The target is ribosome-binding factor A from Sulfurimonas sp., a bacterial protein that helps the small ribosomal subunit mature.

Target sequence: MTEAQIKLKRTESVLLELVPKALGQMNDKRLHELDILEVKCSRGKSDAKVYINPHQLKEQEKRDYLKLLRKARPIVETFCLKDQGWYRCPTFTFEFDEQLEKSKNIDDLFSKIAKRNKDEEEA

The site combined helices, around Ala4 and Lys7 and from Arg73 to Lys82, with two loops, Arg43 to Ser46 and Gly85 to Arg88. It offered basic side chains, aromatic rings and accessible backbone.

The binder was an antibody Fv, starting from these chains: VH: EVQLVESGAEVKKPGSSVKVSCMASGGTLSKYYVSWVRQAPGQGLEWMGGIIIKTDYTNYAQKFQGRVTITADASTSTVYMELSSLRSEDTAVYYCARDLKPVGPPGGGYGMDVWGQGTTVTVSS VL: QSALTQPASLSGSPGQSITISCSGSSSDVVYLDHVSWYQQHPGKAPKLIIYDVSKRPSGVSDRLSGSKSGTTASLTISGLQAEDEADYYCSSLDYDLNLVFGGGTKLTVL

Computed backbone of the complex, before any changes:
């Protein structure tokens, strides 16, 4: 692993610690409940994607949280800047982890198939 | 059209401090990152640090941490840089510069497109 | 001693093209995705000529172009003219998100 890759991962780890802390200090308590799963920085560190656990939220609820997060974004970025002393903070984009949600749905399907097969064998 | 006007040349003794001002006209600094960059005679450009006036956020290059203080007066659109414990090696032209893009919009866009004319600071005994 | 390495000097003849390199090691520069270039004539403040690798600010000649490949960014000046004689600096973010400048290149037009 190159030193550049090591330092990129350090930045991602720092942000994974700081973003929940920043959200937890905000007045809107809905932001306190978000489960931040991962932060992925672009190679130039100008942008960072923040992945959030969907927790079986409905699509409208996800949209409402994303609107709230877009309003909170400057505050979260300023918190990270003040903590780290950077020239610029990566600009955050908040996303719900669609791959986690898809993988869980597939697991649920396999569980239902396995239960049906077991029920048929006992009959 | 934004212009940055810096304060006049200064001659200082070692161990003293200097405070250079940078005032904007024809525009605003409030949402922008404003840097201080210096250039010793015959040498290259050296970033010292900067400020975002709106959030009162400052950061400094490691080399200058502890000796440089950057402040602002939003009412006059003026940024200040104070460098303490001056040495002869601090003899340089000091520039203020505003970033191309305001802080906040997504994406890159790093670059300083508006520069002051520079302030010559001479440190001699 | 900069994280961005430029040749100290280059020269070219009027009408030629010249390329100024700006190199970082894989450990010293954050992939050069946001490199900017500055032109500085003697006694003058630097002028931004390229940002985000290849974008030109308004009023900058299309004779100046920027690119990158691997860990090297390049500024190319085509149709070299006497007024291109200046110092050129690249700049980017280091891996600790601090702004850095290259050491500068003195371009002479012969």
């Amino acid at each position: 692993m190159t030193e550049a890759q090591i330092k990129l991962k350090r930045t991602e780890s720092v942000l994974l610690e700081l973003v929940p802390k920043a959200l937890g200090q905000m007045n809107d308590k809905r932001l306190h409940e978000l489960d931040i799963l991962e932060v992925k920085c672009s190679r130039g560190k100008s942008d960072a994607k923040v992945y959030i656990n969907p927790h079986q939220l409905k699509e409208q609820e996800k949209r409402d949280y994303l609107k709230l997060l877009r309003k909170a974004r400057p505050i979260v970025e300023t918190f990270c800047l003040k903590d780290q002393g950077w020239y610029r903070c990566p600009t955050f984009t908040f996303e719900f982890d669609e791959q986690l949600e898809k993988s869980k749905n597939i697991d649920d399907l396999f569980s239902k198939i396995a239960k049906r097969n077991k029920d048929e064998e006992e009959a | 059209e934004v212009q940055l006007v810096e304060s006049g040349a200064e001659v200082k003794k070692p161990g003293s401090s200097v405070k250079v001002s940078c005032m904007a006209s024809g525009g605003t600094l409030s949402k922008y990152y404003v840097s201080w960059v210096r250039q010793a005679p015959g040498q290259g450009l050296e970033w010292m640090g900067g400020i975002i006036i709106k959030t009162d956020y400052t950061n400094y290059a490691q080399k200058f941490q502890g000796r440089v203080t950057i402040t602002a007066d939003a009412s006059t659109s003026t940024v200040y840089m104070e460098l303490s414990s001056l040495r002869s090696e601090d003899t340089a032209v000091y520039y203020c510069a505003r970033d191309l893009k305001p802080v906040g919009p997504p994406g890159g866009g790093y670059g300083m497109d508006v520069w002051g004319q520079g302030t010559t600071v001479t440190v001699s005994s | 001693q900069s994280a961005l390495t430029q040749p100290a000097s280059l020269s070219g003849s009027p009408g030629q093209s010249i390329t100024i390199s700006c190199s970082g090691s894989s450990s010293d520069v954050v992939y050069l995705d946001h490199v900017s270039w500055y032109q500085q004539h003697p006694g003058k403040a630097p002028k931004l000529i390229i940002y985000d690798v290849s974008k030109r600010p308004s009023g900058v000649s299309d004779r100046l172009s920027g690119s990158k490949s691997g860990t090297t960014a390049s500024l190319t000046i085509s149709g070299l003219q006497a007024e291109d004689e200046a110092d050129y600096y690249c700049s980017s973010l280091d891996y600790d998100l601090n702004l850095v400048f290259g050491g500068g290149t003195k371009l002479t037009v012969l």

Numbering is sequential along each chain, not by an antibody scheme. Binder residues are marked heavy or light, and unmarked residues are the target's. All structures and outcomes here were predicted by a model, and none was measured.

## Variant 1: light Leu97Ile

Light Leu97, in CDR-L3, packed against Lys45, Trp86 and Pro90 and formed a backbone hydrogen bond with Tyr87. By the model, the variant was far more likely to bind than the start, and it became the best design so far.

Isoleucine kept these contacts except Pro90, while heavy Val103 gained Arg88 and CDR-L1 gained packing on Arg43 and Lys45. Its branch near the backbone may have steadied the loop.

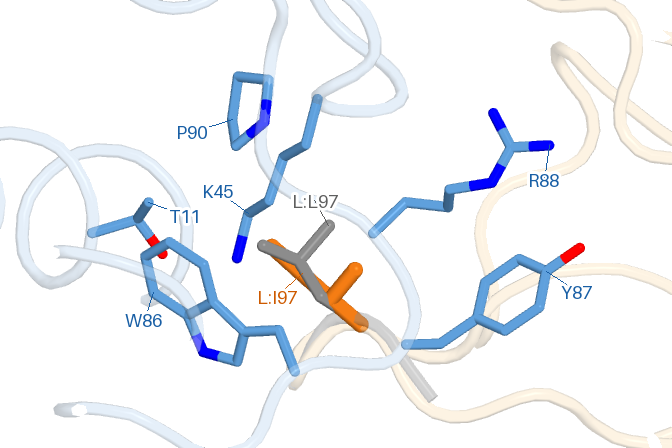
Light Leu97Ile beside Lys45, Trp86, Tyr87 and Pro90, with the old side chain gray, the new one orange and target residues blue. Here and below, any dashes link polar atoms that lie close in one sampled model; the text counts only contacts that most of the models share.

## Variant 2: heavy Pro106His/heavy Tyr110Gln/light Ser27His

In CDR-H3, heavy Pro106 touched Thr91, and heavy Tyr110 lay against Ser46, Tyr87 and Arg88. Light Ser27 had no lasting contact. The model judged this combination far less likely to bind.

It could not place the antibody reliably. Losing a ring that bridged both target loops is a plausible cause, though no mutation was tested separately.

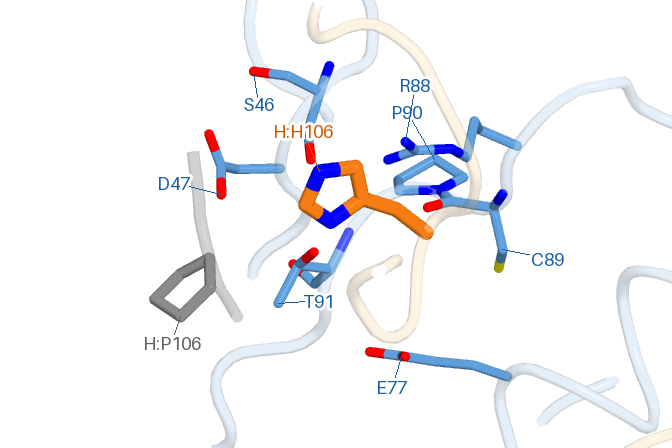
Heavy Pro106His near Pro90 and Thr91, overlaid on the earlier design's pose.

## Variant 3: heavy Gly104Phe

Heavy Gly104, in CDR-H3, hydrogen-bonded to Arg73 through its backbone. With phenylalanine there, the design was less likely to bind, by the model.

The ring packed on Pro74, but the Arg73 bond disappeared, as did one from heavy Gly107 to Asp47. In this setting, the new packing apparently did not repay those losses.

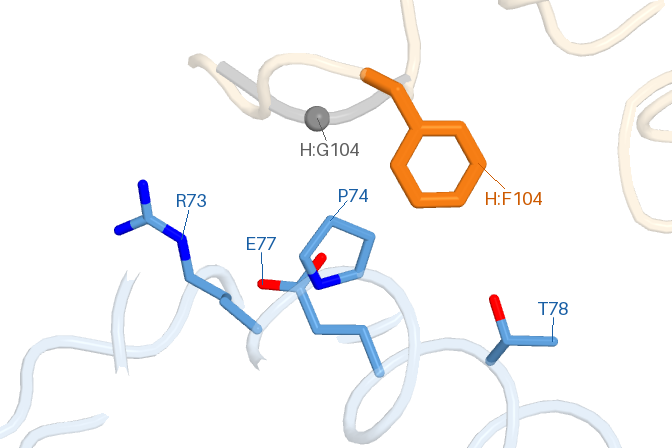
Heavy Gly104Phe beside Arg73, Pro74, Glu77 and Thr78.

## Variant 4: heavy Thr55Ile/heavy Gly104Phe/light Asp33Glu

Heavy Thr55, in CDR-H2, rested on Thr78, and heavy Gly104 bonded to Arg73. Light Asp33, in CDR-L1, touched Arg43 and Gly44 and formed a salt bridge with the arginine. The model rated the variant more likely to bind, and all three mutations were carried forward.

Heavy Ile55 kept Thr78 and added a backbone hydrogen bond to Lys82. Light Glu33 preserved the salt bridge, and heavy Phe104 only grazed Thr78. Since phenylalanine alone had hurt, the gain probably involved one or both of the other mutations.

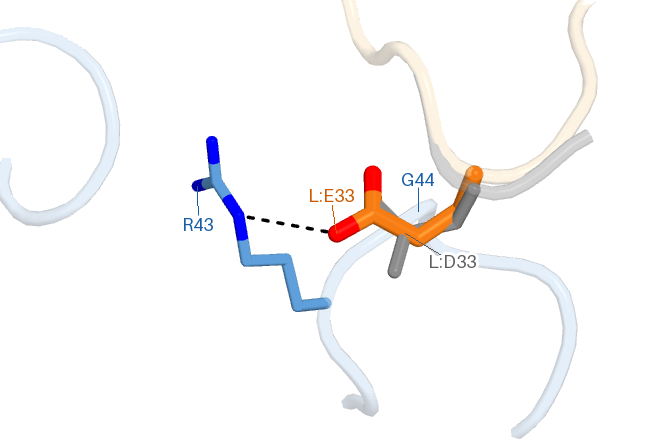
Light Asp33Glu beside Arg43 and Gly44.

## Variant 5: heavy Tyr57Leu

Heavy Tyr57, in CDR-H2, packed on Leu81, Lys82 and Gly85 and hydrogen-bonded to the backbone of Leu81 and Trp86. Leucine left the design far less likely to bind, by the model.

Only the Leu81 packing survived. The position probably needed tyrosine's broad ring and its hydroxyl, which can pair with exposed backbone.

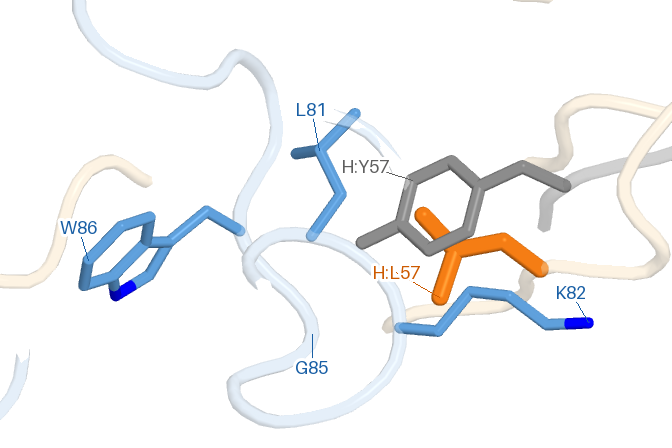
Heavy Tyr57Leu beside Leu81, Lys82, Gly85 and Trp86.

## Variant 6: heavy Pro102Leu

Heavy Pro102, in CDR-H3, only brushed Arg88. According to the model, this variant was less likely to bind.

Leucine found no stable contact, and neighboring heavy Val103 lost Arg88. Proline restricts the backbone, so it may have been shaping the loop.

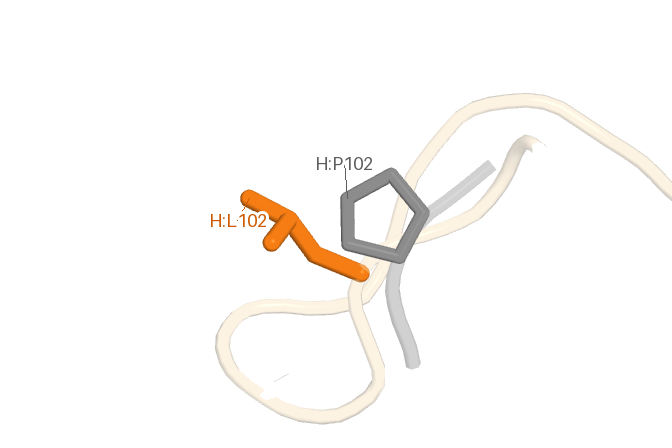
Heavy Pro102Leu, with no target residue close enough to draw.

## Variant 7: heavy Tyr33Asp/light Tyr31Phe/light Leu93Pro

Heavy Tyr33 and light Leu93 both packed on Tyr87. Light Tyr31 lay along Arg43, Gly44 and Lys45, hydrogen-bonding to the lysine. Together the mutations made binding less likely in the model.

Heavy Asp33 lost Tyr87, light Phe31 lacked the hydroxyl for the Lys45 bond, and light Pro93 touched Tyr87 and Arg88. The salt bridge from heavy Asp99 to Arg88 also broke. Any of these changes could have contributed.

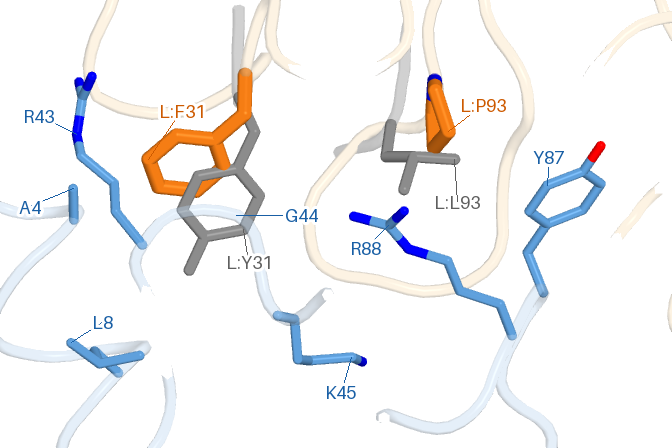
Light Tyr31Phe and light Leu93Pro with Arg43, Gly44, Lys45, Tyr87 and Arg88.

## Variant 8: heavy Tyr57Glu

Heavy Tyr57 covered Leu81, Lys82 and Gly85 and bonded to the target's backbone. The glutamate variant came out far less likely to bind, by the model.

No dependable pose emerged. Although Lys82 was nearby, a carboxylate probably could not replace the ring's packing or donate a hydrogen bond as the hydroxyl could.

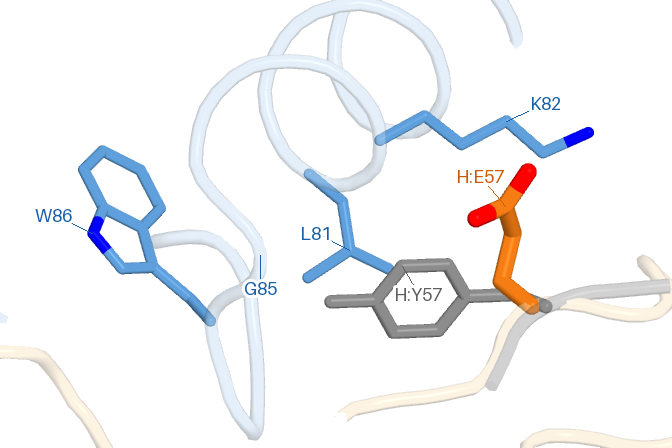
Heavy Tyr57Glu near Leu81, Lys82, Gly85 and Trp86, overlaid on the earlier design's pose.

## Variant 9: heavy Tyr33Leu

Heavy Tyr33, in CDR-H1, sat against Tyr87. The model found the leucine version less likely to bind.

Leucine still touched Tyr87, but heavy Val103 lost Arg88. An aromatic ring may have fitted this space better than a smaller aliphatic group.

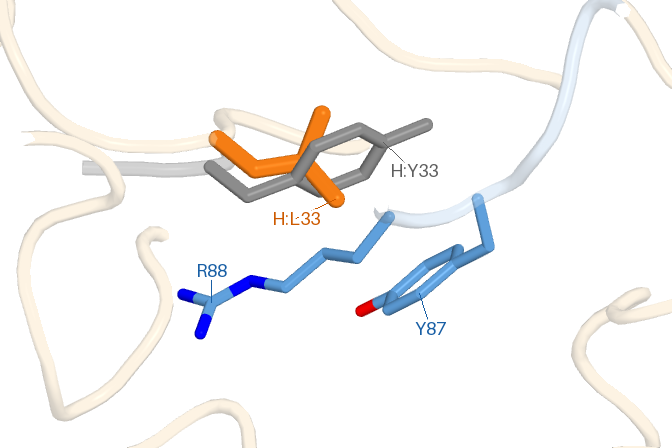
Heavy Tyr33Leu beside Tyr87 and Arg88.

## Variant 10: heavy Tyr33Arg/heavy Asn59Ser/light Leu93Ser

Heavy Tyr33 and light Leu93 flanked Tyr87, while heavy Asn59 hydrogen-bonded to the backbone of Gly85 and Trp86. By the model, binding became far less likely.

The pose was too uncertain to read contacts from. The mutations probably stripped packing from Tyr87, shortened a hydrogen-bonding side chain and put positive charge near Arg88, but their effects could not be separated.

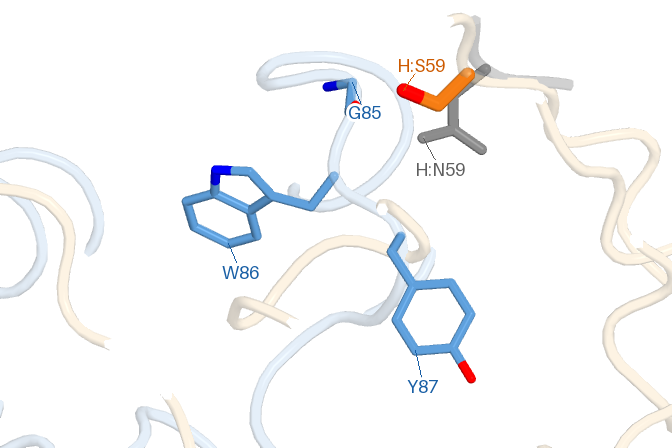
Heavy Asn59Ser near Gly85, Trp86 and Tyr87, overlaid on the earlier design's pose.

## Variant 11: light Tyr95Ile

Light Tyr95, in CDR-L3, packed on Glu3, Ala4 and Lys7, and its backbone bonded to Lys45. The variant was about as likely to bind, by the model, and was not kept.

Isoleucine retained all but the Glu3 contact. The ring seemed dispensable, perhaps because the hydrogen bond came from the backbone.

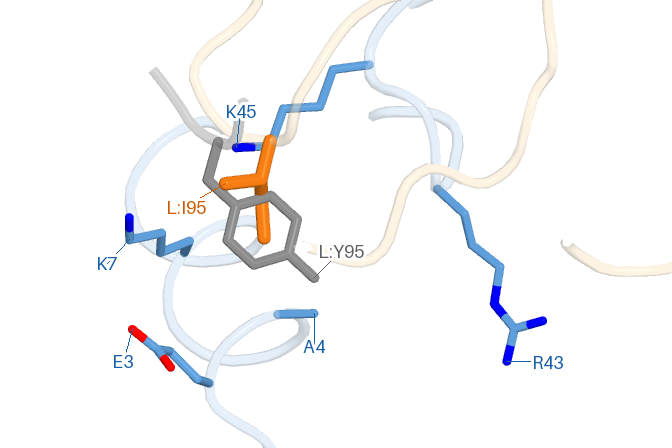
Light Tyr95Ile beside Glu3, Ala4, Lys7 and Lys45.

## Variant 12: light Leu93Arg

Light Leu93, in CDR-L3, supplied nonpolar packing against Tyr87. Arginine made the design far less likely to bind in the model.

It hydrogen-bonded to the backbone of Arg88, but the pose shifted and light Ile97 lost Lys45. A long, positive side chain probably suited neither the space beside Tyr87 nor the basic surroundings.

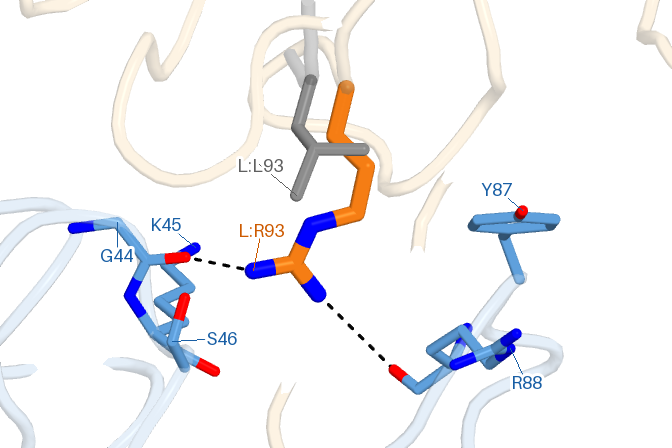
Light Leu93Arg among Lys45, Ser46, Tyr87 and Arg88.

## Variant 13: heavy Pro105Ala

Heavy Pro105, in CDR-H3, had no consistent contact with the target. This variant was more likely to bind, by the model, and became the best design so far.

Alanine made no contact either, but heavy Phe104 regained the backbone bond to Arg73 and packed on Pro74. Heavy Tyr110 recovered Ser46, while heavy Pro106 left Thr91. Removing the proline may have let the loop settle around its bulky neighbor.

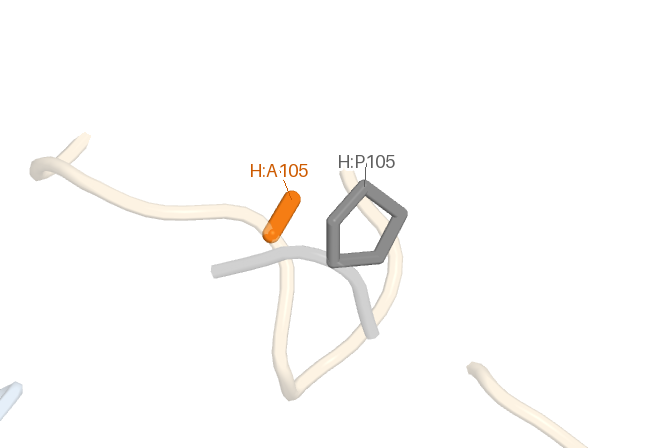
Heavy Pro105Ala, with no target residue near enough to show.

## Variant 14: light Tyr31Glu

Light Tyr31, in CDR-L1, lined Arg43, Gly44 and Lys45 and hydrogen-bonded to Lys45. The modelled likelihood of binding hardly changed, and tyrosine stayed.

Glutamate formed a salt bridge with Arg43 as light Glu33 lost its own, and light Val30 took over Gly44 and Lys45. The loop seemed to have merely traded contacts.

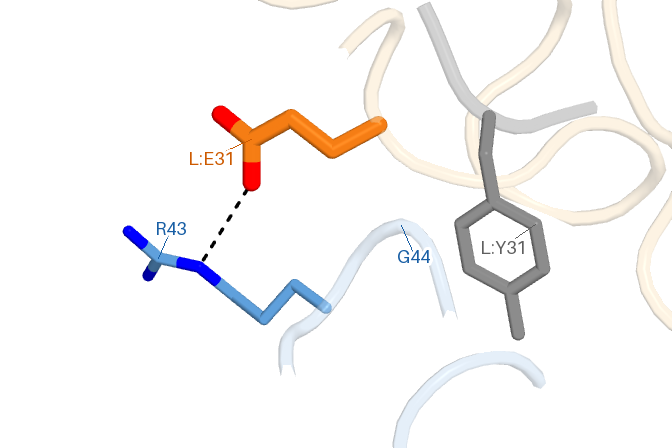
Light Tyr31Glu beside Arg43 and Gly44, with the old binder overlaid on the new pose.

## Variant 15: light Asp28Met

Light Asp28, in CDR-L1, skimmed Thr2 and Ala4. The model saw the variant as about equally likely to bind, and it was set aside.

Methionine held no contact, suggesting that this edge position contributed little.

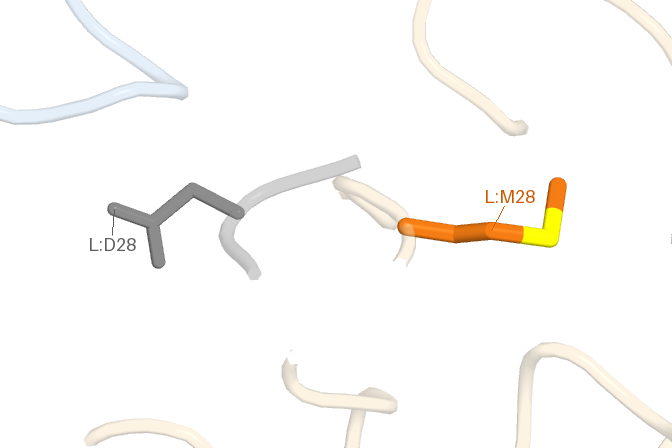
Light Asp28Met, with the old binder overlaid on the new pose and no target residue close enough to draw.

## Variant 16: heavy Tyr57Leu/heavy Gly107Thr/light Val29Tyr

Heavy Tyr57 packed on Leu81, Lys82 and Gly85, now bonding to the backbone of Gly85 and Trp86. Heavy Gly107 had no regular partner, and light Val29 just reached Glu3. The result was far less likely to bind, by the model.

Heavy Leu57 touched Leu81 and Lys82 without hydrogen bonds, heavy Thr107 grazed Thr91, and light Tyr29 packed on Glu3. Heavy Tyr57Leu had been very costly alone, making it the likeliest cause.

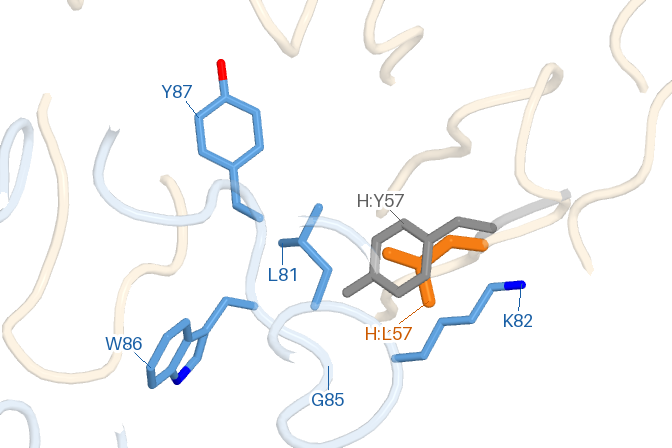
Heavy Tyr57Leu beside Leu81, Lys82, Gly85, Trp86 and Tyr87.

## Variant 17: light Val29Thr

Light Val29, in CDR-L1, made only faint contact with Glu3. Threonine left binding about as likely, by the model, and was not adopted.

It had no steady partner, while light Tyr95 picked up Glu3. A similarly sized side chain at the rim probably disturbed little.

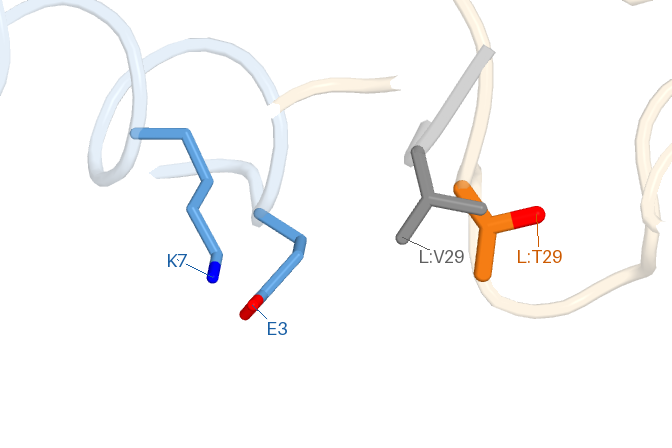
Light Val29Thr near Glu3 and Lys7.

## The overall best design

The best design was variant 13, carrying heavy Thr55Ile/Gly104Phe/Pro105Ala and light Asp33Glu/Leu97Ile. By the model, it was far more likely to bind than the start, and its interface was predicted with confidence.

Final sequences: VH: EVQLVESGAEVKKPGSSVKVSCMASGGTLSKYYVSWVRQAPGQGLEWMGGIIIKIDYTNYAQKFQGRVTITADASTSTVYMELSSLRSEDTAVYYCARDLKPVFAPGGGYGMDVWGQGTTVTVSS VL: QSALTQPASLSGSPGQSITISCSGSSSDVVYLEHVSWYQQHPGKAPKLIIYDVSKRPSGVSDRLSGSKSGTTASLTISGLQAEDEADYYCSSLDYDINLVFGGGTKLTVL

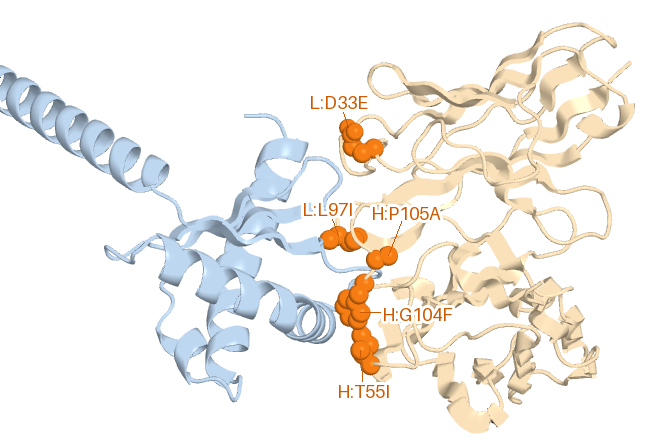
The final complex, with the target pale blue, the binder pale orange and side chains that differ from the start as orange spheres.

## What the target wants

The predictions favored aromatic and nonpolar side chains around Tyr87: heavy Tyr33 and Tyr110, with light Leu93 and Leu99. Heavy Asp99 added a hydrogen bond to Tyr87 and a salt bridge to Arg88, and light position 97 did better with isoleucine than leucine. Heavy Tyr57 was especially sensitive, combining a ring and a hydroxyl where it and heavy Asn59 bonded to the Gly85 and Trp86 backbone.

Near Arg43, the favored designs kept an acidic residue at light position 33, while light position 31 accepted tyrosine or glutamate. Along the helix from Arg73 to Lys82, the best design used heavy Ile55 and Phe104, with alanine preferred to proline at heavy position 105. Light positions 28, 29 and 95 tolerated the substitutions tried.

The predictions argued against replacing heavy Tyr57, Tyr33 or Pro102, against crowding Tyr87 with positive charge, and against adding bulk to CDR-H3 without regard for its backbone hydrogen bonds.